# Designing a nanobody against a ribosomal protein acetyltransferase

The target is [ribosomal protein bS18]-alanine N-acetyltransferase from Pseudomonadota.

Target sequence: MSAVFEVRHSLRPMLETDLPRIHRIEQASYDYPWSLGNFTDSLRTGYCMWVREAEGEVVGYYAMAAAAGEAHLLNLTIAPLWRRHGLGRDLLRHCLERACDHRAENLFLEVRTSNTAAIELYRSSGFVDLAVRRAYYPSRVGREDALVMKKDLMC

Starting nanobody, numbered sequentially along the chain: DVQLVESGGGLVQPGGSLRLSCAASGRTSSNYIMGWFRQAPGKAREFVVAISWDGDITDAVSLEGRFTISRDNAKNTVYLQINSLRPEDTAVYYCASWDPRRLRPYSLVIGADYWGQGTLVTVSS

Here is the predicted structure of the unmutated complex.
Amino acid sequence: MSAVFEVRHSLRPMLETDLPRIHRIEQASYDYPWSLGNFTDSLRTGYCMWVREAEGEVVGYYAMAAAAGEAHLLNLTIAPLWRRHGLGRDLLRHCLERACDHRAENLFLEVRTSNTAAIELYRSSGFVDLAVRRAYYPSRVGREDALVMKKDLMC
Amino acid sequence: DVQLVESGGGLVQPGGSLRLSCAASGRTSSNYIMGWFRQAPGKAREFVVAISWDGDITDAVSLEGRFTISRDNAKNTVYLQINSLRPEDTAVYYCASWDPRRLRPYSLVIGADYWGQGTLVTVSS
């Protein structure tokens, strides 16, 4: 399809009709996934919710809360079959641009201390380690700490 | 109105230990979060650690395990145990408190609602 060469990959606002697919990706991605209700509530609250499409289907998504000069990346996920060098980074870049559109001066996130791949992505994208929330996440052997990271935005 | 009074600062040798105290008074609530920031000469104020009423702890990455906070709710007091002191720990240490009803989820490590006047810790090489 000739027009699709120019729109094969697109980023667009998330719709409630995306949620069944997003929820399947979420469940395939995490031991402690967001519920369908978490996504529904986030959309209806008006959080910054975006999807990445490829070849007519959702392959990644993020949720960001932005207010009063601050933003928080709540979820950023790439579908397992679409995990490739650079796709998570591209989605994060879009998120950073949207944070600037909301006039955020900082973007915060929490990440499991064991999630070394995500931490490497964030550090290489200019996030710095800030604080630890002890025993924040559930895990199979008790609880796991959350690393709090921050990026100063130069909008 | 909340008043926070720090004590326990002073001159210590590298490798030593120090215990800071912060007594809260005034219109405090039993559910206020309490904690510590510090400011080294010529540097921005930085978050050290915070503890909620029920014991949930958030602490700065750069201080890995050398700083331990505890809370005595009967005395309305928090303590900061600082171990293995280094010259770079030289700073004014500020007690801080947060009203959880006013706290935005992401703002704890940036600043606080109420501040003490600070207590100086000097680590002499």

Every structure and outcome here reflects a computed view of the interface, and none is a laboratory measurement.

1. What happens when the binder takes p.Thr58Ser, p.Asp59Glu and p.Tyr106Met? In CDR2, Thr58 rests on target Arg133, while Asp59 pairs its backbone with target Val132 and forms a salt bridge with target Arg134. In CDR3, Tyr106 lies against target His72 and Phe108. The design is predicted to bind more weakly than the starting nanobody, which remains the current lead. No reliable placement emerges, so there are no new contacts to explain the loss.

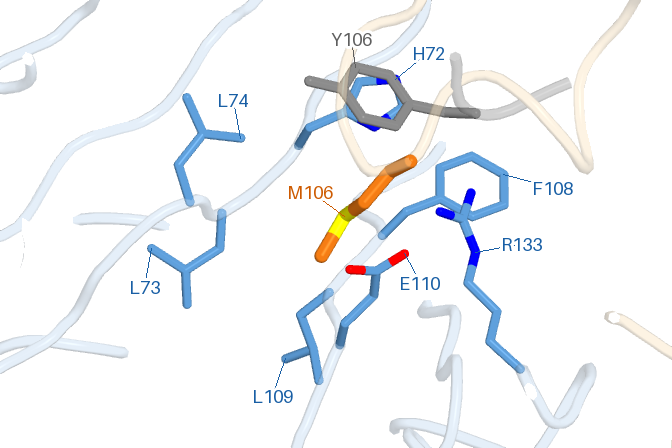
The p.Tyr106Met substitution near target His72 and Phe108, with the old side chain gray, the new one orange and target residues blue. Here and below, any dashes link polar atoms that lie close in one sampled model; the text follows the consensus of the predictions, so the two can differ.

2. How does CDR3 respond to p.Ser107Arg, p.Val109Pro and p.Ile110Gln? Ser107 hydrogen-bonds to target Glu70, Val109 touches target Leu130, and Ile110 leans on target Phe108. Computed binding goes down, and the current lead stays. The binder's position is uncertain, but proline may constrain the loop, and polar glutamine may be a poorer partner for an aromatic ring.

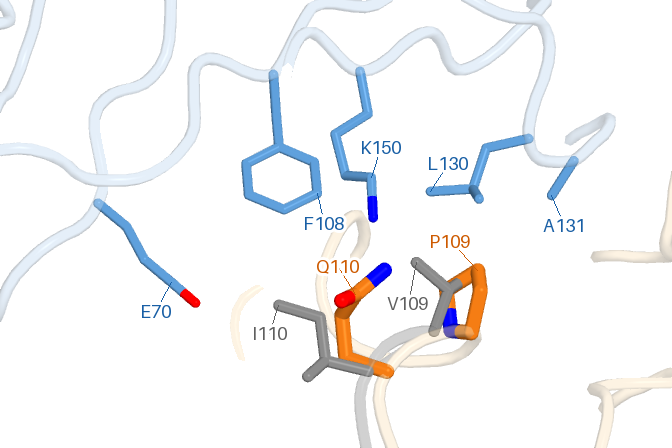
The p.Val109Pro and p.Ile110Gln substitutions beside target Phe108 and Leu130.

3. What about p.Ile57Thr, p.Ser107Gln and p.Ile110Val? Ile57, in CDR2, lies against target Arg134 and shares a backbone hydrogen bond with it, while Ser107 and Ile110 meet target Glu70 and Phe108, respectively. Predicted binding is reduced, so the design is set aside. Without a trustworthy model of the complex, the loss cannot be traced to any one substitution.

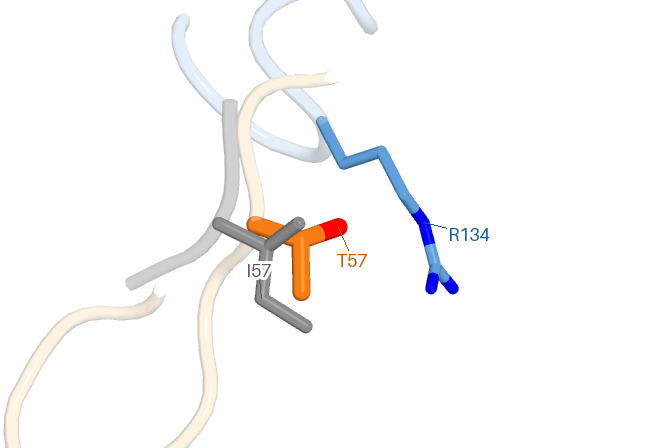
The p.Ile57Thr substitution next to target Arg134.

4. Where do p.Ile57Val, p.Asp59Glu and p.Tyr106Lys take us? Ile57 and Asp59 both engage target Arg134, and Tyr106 covers target His72 and Phe108. This design is predicted to bind more weakly than the current lead, and its contacts are unresolved. Glutamate keeps the charge of aspartate but reaches farther, which might misalign the salt bridge, although both designs containing it also change Tyr106.

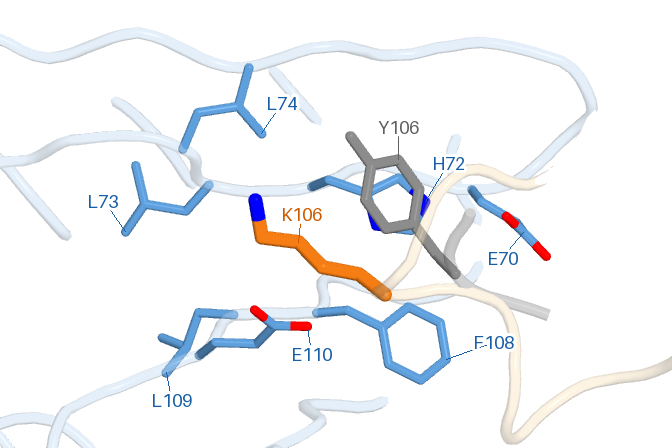
The p.Tyr106Lys substitution with target Glu70, His72 and Phe108.

5. What would you expect from p.Asp59Tyr, p.Arg104Val and p.Tyr106Leu? Asp59 has its salt bridge to target Arg134, Arg104 in CDR3 has another to target Glu70, and Tyr106 meets target His72 and Phe108. Computed binding goes down steeply, leaving the current lead in place. No dependable arrangement is found. Removing the binder's charge from both ion pairs is a plausible cause.

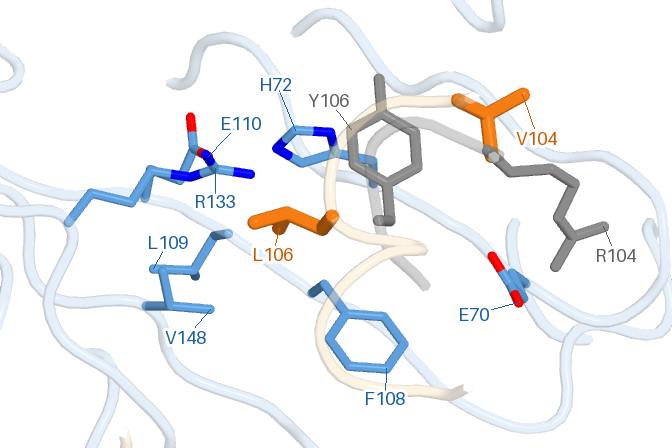
The p.Tyr106Leu and p.Arg104Val substitutions near target Glu70, His72 and Phe108.

6. How do p.Arg102Leu, p.Tyr106Gly and p.Val109Phe play out in CDR3? Arg102 has no lasting target contact, Tyr106 sits on target His72 and Phe108, and Val109 reaches target Leu130. The design is predicted to bind more tightly and becomes the current lead. Gly106 only grazes target Glu70, His72 and Phe108, but binder Phe109 spreads across target Phe108, Leu130, Ala131, Arg133 and Val148. Its ring probably fills a largely nonpolar patch that valine cannot span, though the three substitutions are not tested separately.

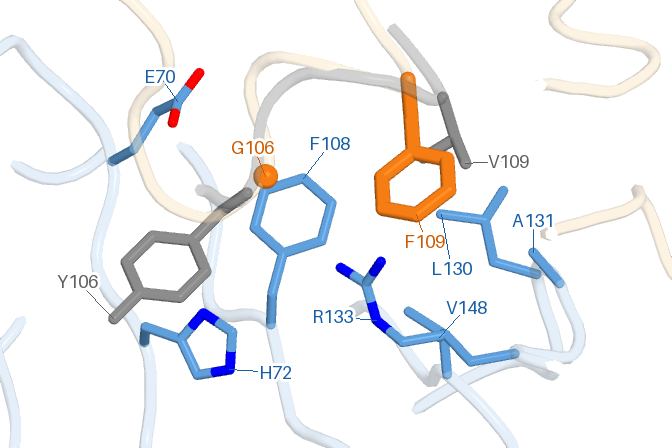
The p.Val109Phe and p.Tyr106Gly substitutions among target His72, Phe108, Leu130, Ala131 and Val148.

7. What follows from p.Phe109Tyr and p.Ile110Pro? Binder Phe109 occupies the patch just described, and Ile110 rests against target Phe108. Predicted binding is greatly reduced, and neither substitution is kept. The complex cannot be modelled reliably. A hydroxyl may be costly to bury in nonpolar surroundings, or proline may distort the loop that positions the ring.

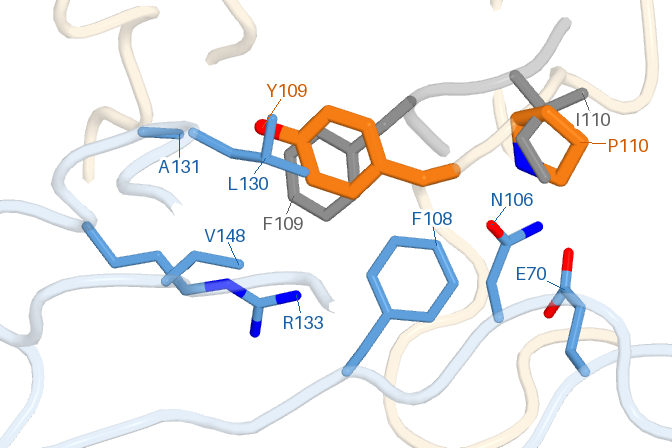
The p.Phe109Tyr and p.Ile110Pro substitutions with target Phe108, Leu130 and Ala131.

8. What do p.Ile57Ala and p.Arg104His do? Ile57 still lies along target Arg134, while Arg104, in the current lead, rests on target Ala68. Computed binding goes down sharply, and the design is dropped. Both replacements are shorter and might leave gaps, but with no credible placement of the binder this remains a guess.

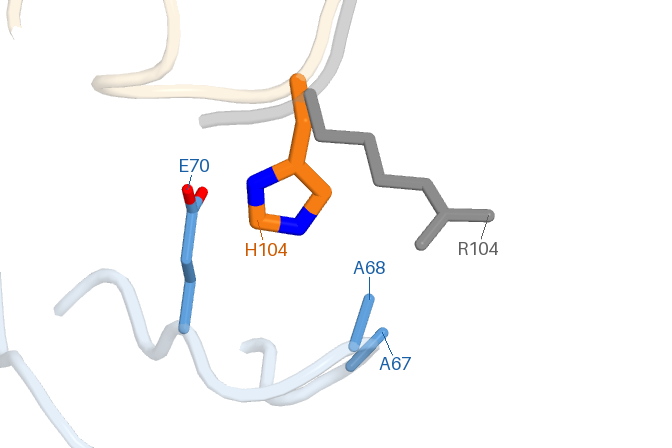
The p.Arg104His substitution, laid onto the earlier design's pose, near target Ala67, Ala68 and Glu70.

9. How does the binder fare with p.Asn31Thr, p.Ile57Thr and p.Thr58Ile? Asn31, in CDR1, has no regular partner on the target, Ile57 meets target Arg134, and Thr58 touches target Arg133. Predicted binding is improved, and all three pass into the current lead. Thr31 stays unengaged, and Thr57 keeps the backbone hydrogen bond while giving up the packing. Ile58 now contacts target Ala131, Val132 and Arg133, which suggests that its extra nonpolar surface fits this strand.

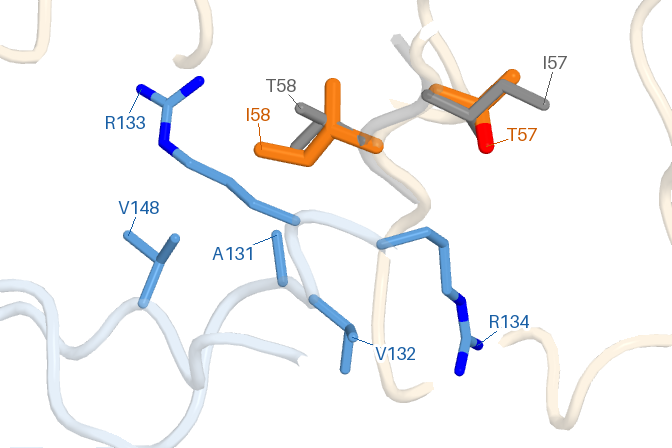
The p.Thr58Ile and p.Ile57Thr substitutions along target Ala131, Val132, Arg133 and Arg134.

10. What comes of p.Asp54Ser, p.Ser107Gln and p.Ile110Val? Asp54, in CDR2, makes no consistent target contact, Ser107 has a backbone hydrogen bond to target Glu70, and Ile110 now only brushes target Glu70, Asn106 and Phe108. Computed binding goes up, making this the current lead. Gln107 just reaches target Glu70, and Ser54 and Val110 have no stable partners, so the contacts do not explain the gain. Both CDR3 substitutions also appear in design 3, so a losing combination need not rule out its parts.

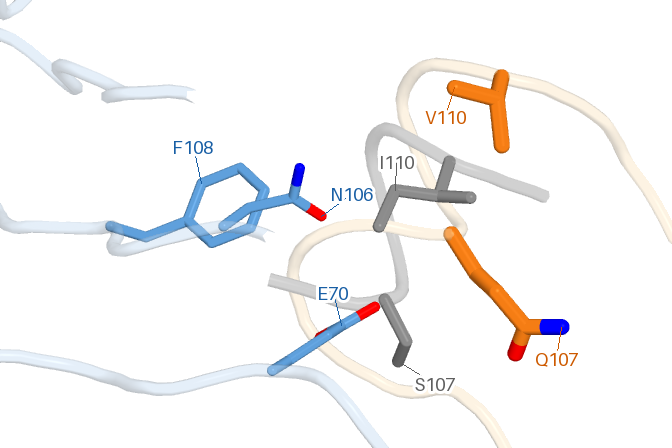
The p.Ser107Gln and p.Ile110Val substitutions near target Glu70, Asn106 and Phe108.

11. What if the substitutions are p.Ser54Asp, p.Ile58Thr and p.Trp98Tyr? Neither Ser54 nor Trp98, in CDR3, steadily touches the target, whereas Ile58 spans target Ala131, Val132 and Arg133. The design is predicted to bind far more weakly, and the current lead stands. Thr58 touches only target Arg133, Asp54 and Tyr98 gain no contacts, and binder Arg104 loses its packing against target Ala68 and Glu70. Poorer coverage of the strand probably contributes, though indirect effects of the other substitutions are possible.

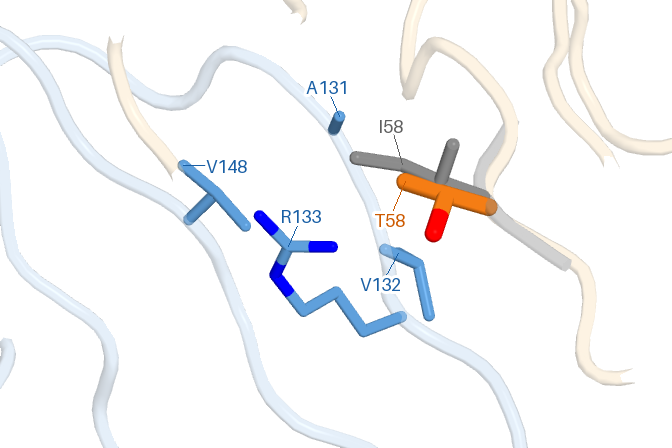
The p.Ile58Thr substitution beside target Ala131, Val132 and Arg133.

12. What should we expect of p.Ile33Ala in CDR1 and p.Pro100Glu in CDR3, where neither original residue keeps contact with the target? Predicted binding is improved, and both join the current lead. The new residues are equally unengaged, and binder Arg104 even loses its packing against target Glu70. Altered loop shape or flexibility might matter, but the contacts offer no explanation.

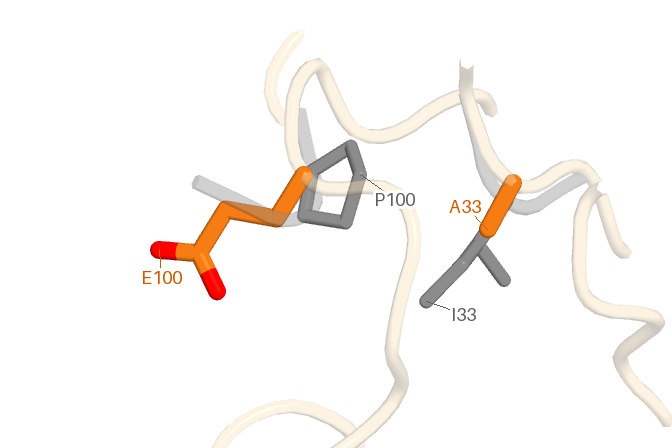
The p.Ile33Ala and p.Pro100Glu substitutions, with no target residue near enough to draw.

13. What does p.Ile58Tyr do on its own? In the current lead, Ile58 sits against target Ala131 and Arg133. Computed binding goes down a long way, so isoleucine stays. Tyr58 packs against target Arg133 and hydrogen-bonds to it, and binder Phe109 gains contact with target Val148, but position 58 no longer covers target Ala131. The ring probably fits this spot poorly, and the added hydrogen bond does not compensate.

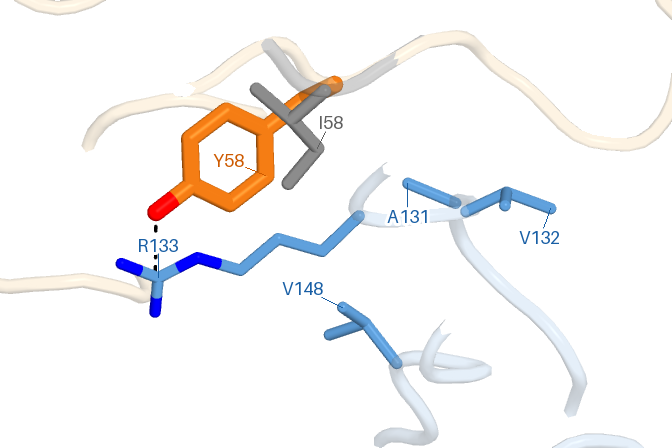
The p.Ile58Tyr substitution with target Ala131, Arg133 and Val148.

14. How about p.Thr57Tyr, p.Asp59Phe and p.Arg104Lys? Thr57 and Asp59 pair their backbones with target Arg134 and Val132, respectively, Asp59 adds its salt bridge, and Arg104 skims target Glu70 and Arg133. Predicted binding is strongly reduced, and nothing is carried forward. Both new rings lie against target Arg134, and Lys104 grazes target Arg133. Phe59 keeps its backbone bond, but the salt bridge and the backbone bond at position 57 are gone. Aromatic packing seems a poor exchange for those polar links.

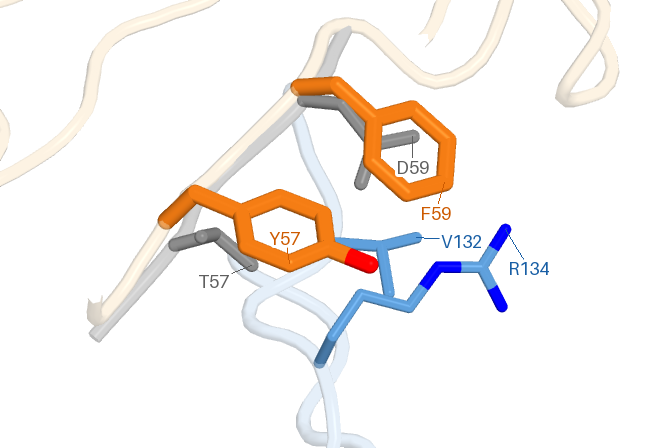
The p.Asp59Phe and p.Thr57Tyr substitutions beside target Val132 and Arg134.

15. Which way do p.Ile58Leu, p.Leu103Ala and p.Arg104Asn move the prediction? Ile58 covers target Ala131 and Arg133, Leu103 in CDR3 has a backbone hydrogen bond to that same arginine, and Arg104 lightly touches it and target Glu70. The design is predicted to bind much more weakly than the current lead, and its position on the target is unclear. Leucine's different branching may fit badly at position 58, or trimming Leu103 may unsettle the loop.

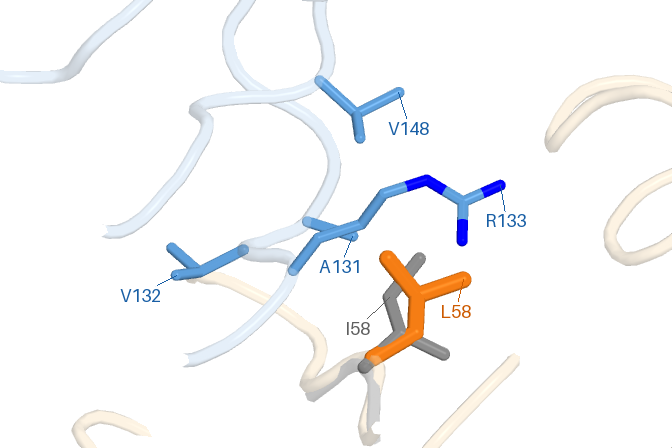
The p.Ile58Leu substitution near target Ala131, Val132 and Arg133.

16. And what of p.Ile58Met, p.Arg104Asn and p.Gly106Glu? Ile58 and Arg104 have the contacts just described, and Gly106 makes glancing contact with target Glu70 and Phe108. Predicted binding is essentially unchanged, so the current lead is retained. Met58 preserves the packing against target Ala131 and Arg133, and Asn104 brushes the latter. Glu106 lies against target Glu70, His72 and Phe108 and hydrogen-bonds to the histidine. Flexible methionine plausibly stands in for isoleucine, while repulsion from target Glu70 may offset the new glutamate's contacts.

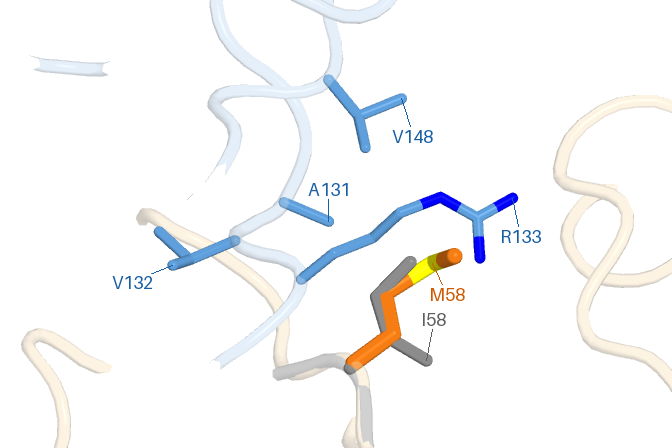
The p.Ile58Met substitution alongside target Ala131, Arg133 and Val148.

17. What does p.Ile58Asn do alone, replacing the side chain that rests on target Ala131 and Arg133? Computed binding goes down markedly, and the current lead keeps Ile58. No convincing complex emerges. Asparagine is not much smaller than isoleucine but is polar, so the loss of nonpolar packing is a likely cause.

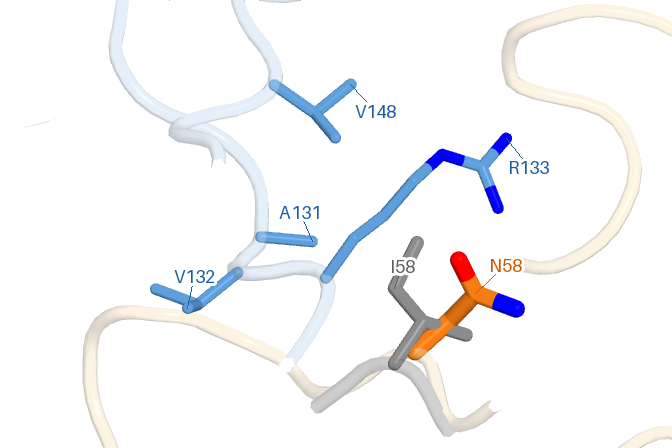
The p.Ile58Asn substitution, laid onto the earlier design's pose, with target Ala131, Val132 and Arg133.

18. What does p.Pro105Ile do alone, given that Pro105 in CDR3 lies against target His72, Phe108 and Val148? The design is predicted to bind more tightly and becomes the current lead. Ile105 packs only against target Phe108, while binder Arg104 regains its packing against target Glu70. The gain belongs to this substitution, perhaps because removing proline's backbone constraint lets the loop settle more favorably.

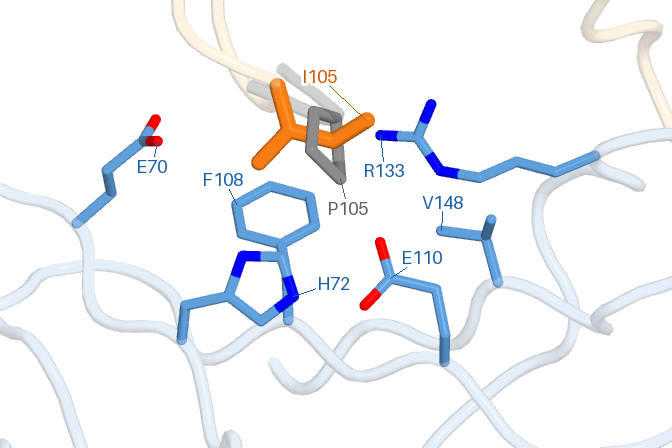
The p.Pro105Ile substitution among target Glu70, His72, Phe108 and Val148.

Design 18 is the best overall. It is predicted to bind far more tightly than the starting nanobody, and its interface is modelled with confidence. It carries p.Asn31Thr and p.Ile33Ala in CDR1; p.Asp54Ser, p.Ile57Thr and p.Thr58Ile in CDR2; and p.Pro100Glu, p.Arg102Leu, p.Pro105Ile, p.Tyr106Gly, p.Ser107Gln, p.Val109Phe and p.Ile110Val in CDR3.

Final sequence: DVQLVESGGGLVQPGGSLRLSCAASGRTSSTYAMGWFRQAPGKAREFVVAISWSGDTIDAVSLEGRFTISRDNAKNTVYLQINSLRPEDTAVYYCASWDERLLRIGQLFVGADYWGQGTLVTVSS

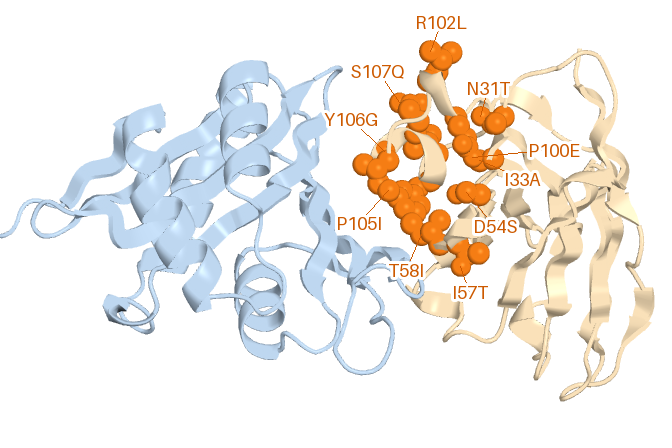
The whole final complex, with the target pale blue, the binder pale orange and side chains that differ from the start as orange spheres.

So what does this target want from a binder? The predictions favor backbone pairing along the target's stretch from Leu130 to Arg134, with binder Thr57, Asp59 and framework Val61 bonded to target Arg134, Val132 and Leu130, respectively. Aspartate at binder position 59 adds a salt bridge, and every design that replaces it fares worse, though always alongside other substitutions. Position 58 favors a medium-sized nonpolar side chain over target Ala131 and Arg133. Isoleucine has the best support, methionine appears tolerated, and leucine remains doubtful.

In CDR3, the predictions favor phenylalanine at position 109 against target Phe108, Leu130 and Ala131, and isoleucine over proline at position 105. Binder Arg104 rests on target Ala68 and Glu70, although asparagine is tolerated there in one combination. Position 106 needs no large side chain, and glycine there makes a backbone hydrogen bond to target Glu70.

The clearest things to avoid are tyrosine and asparagine at binder position 58. With less certainty, the predictions also disfavor aromatic replacements for Asp59 and proline at binder positions 109 or 110. Positions without steady target contacts still deserve attention, since changing binder residues 33 and 100 together improves predicted binding.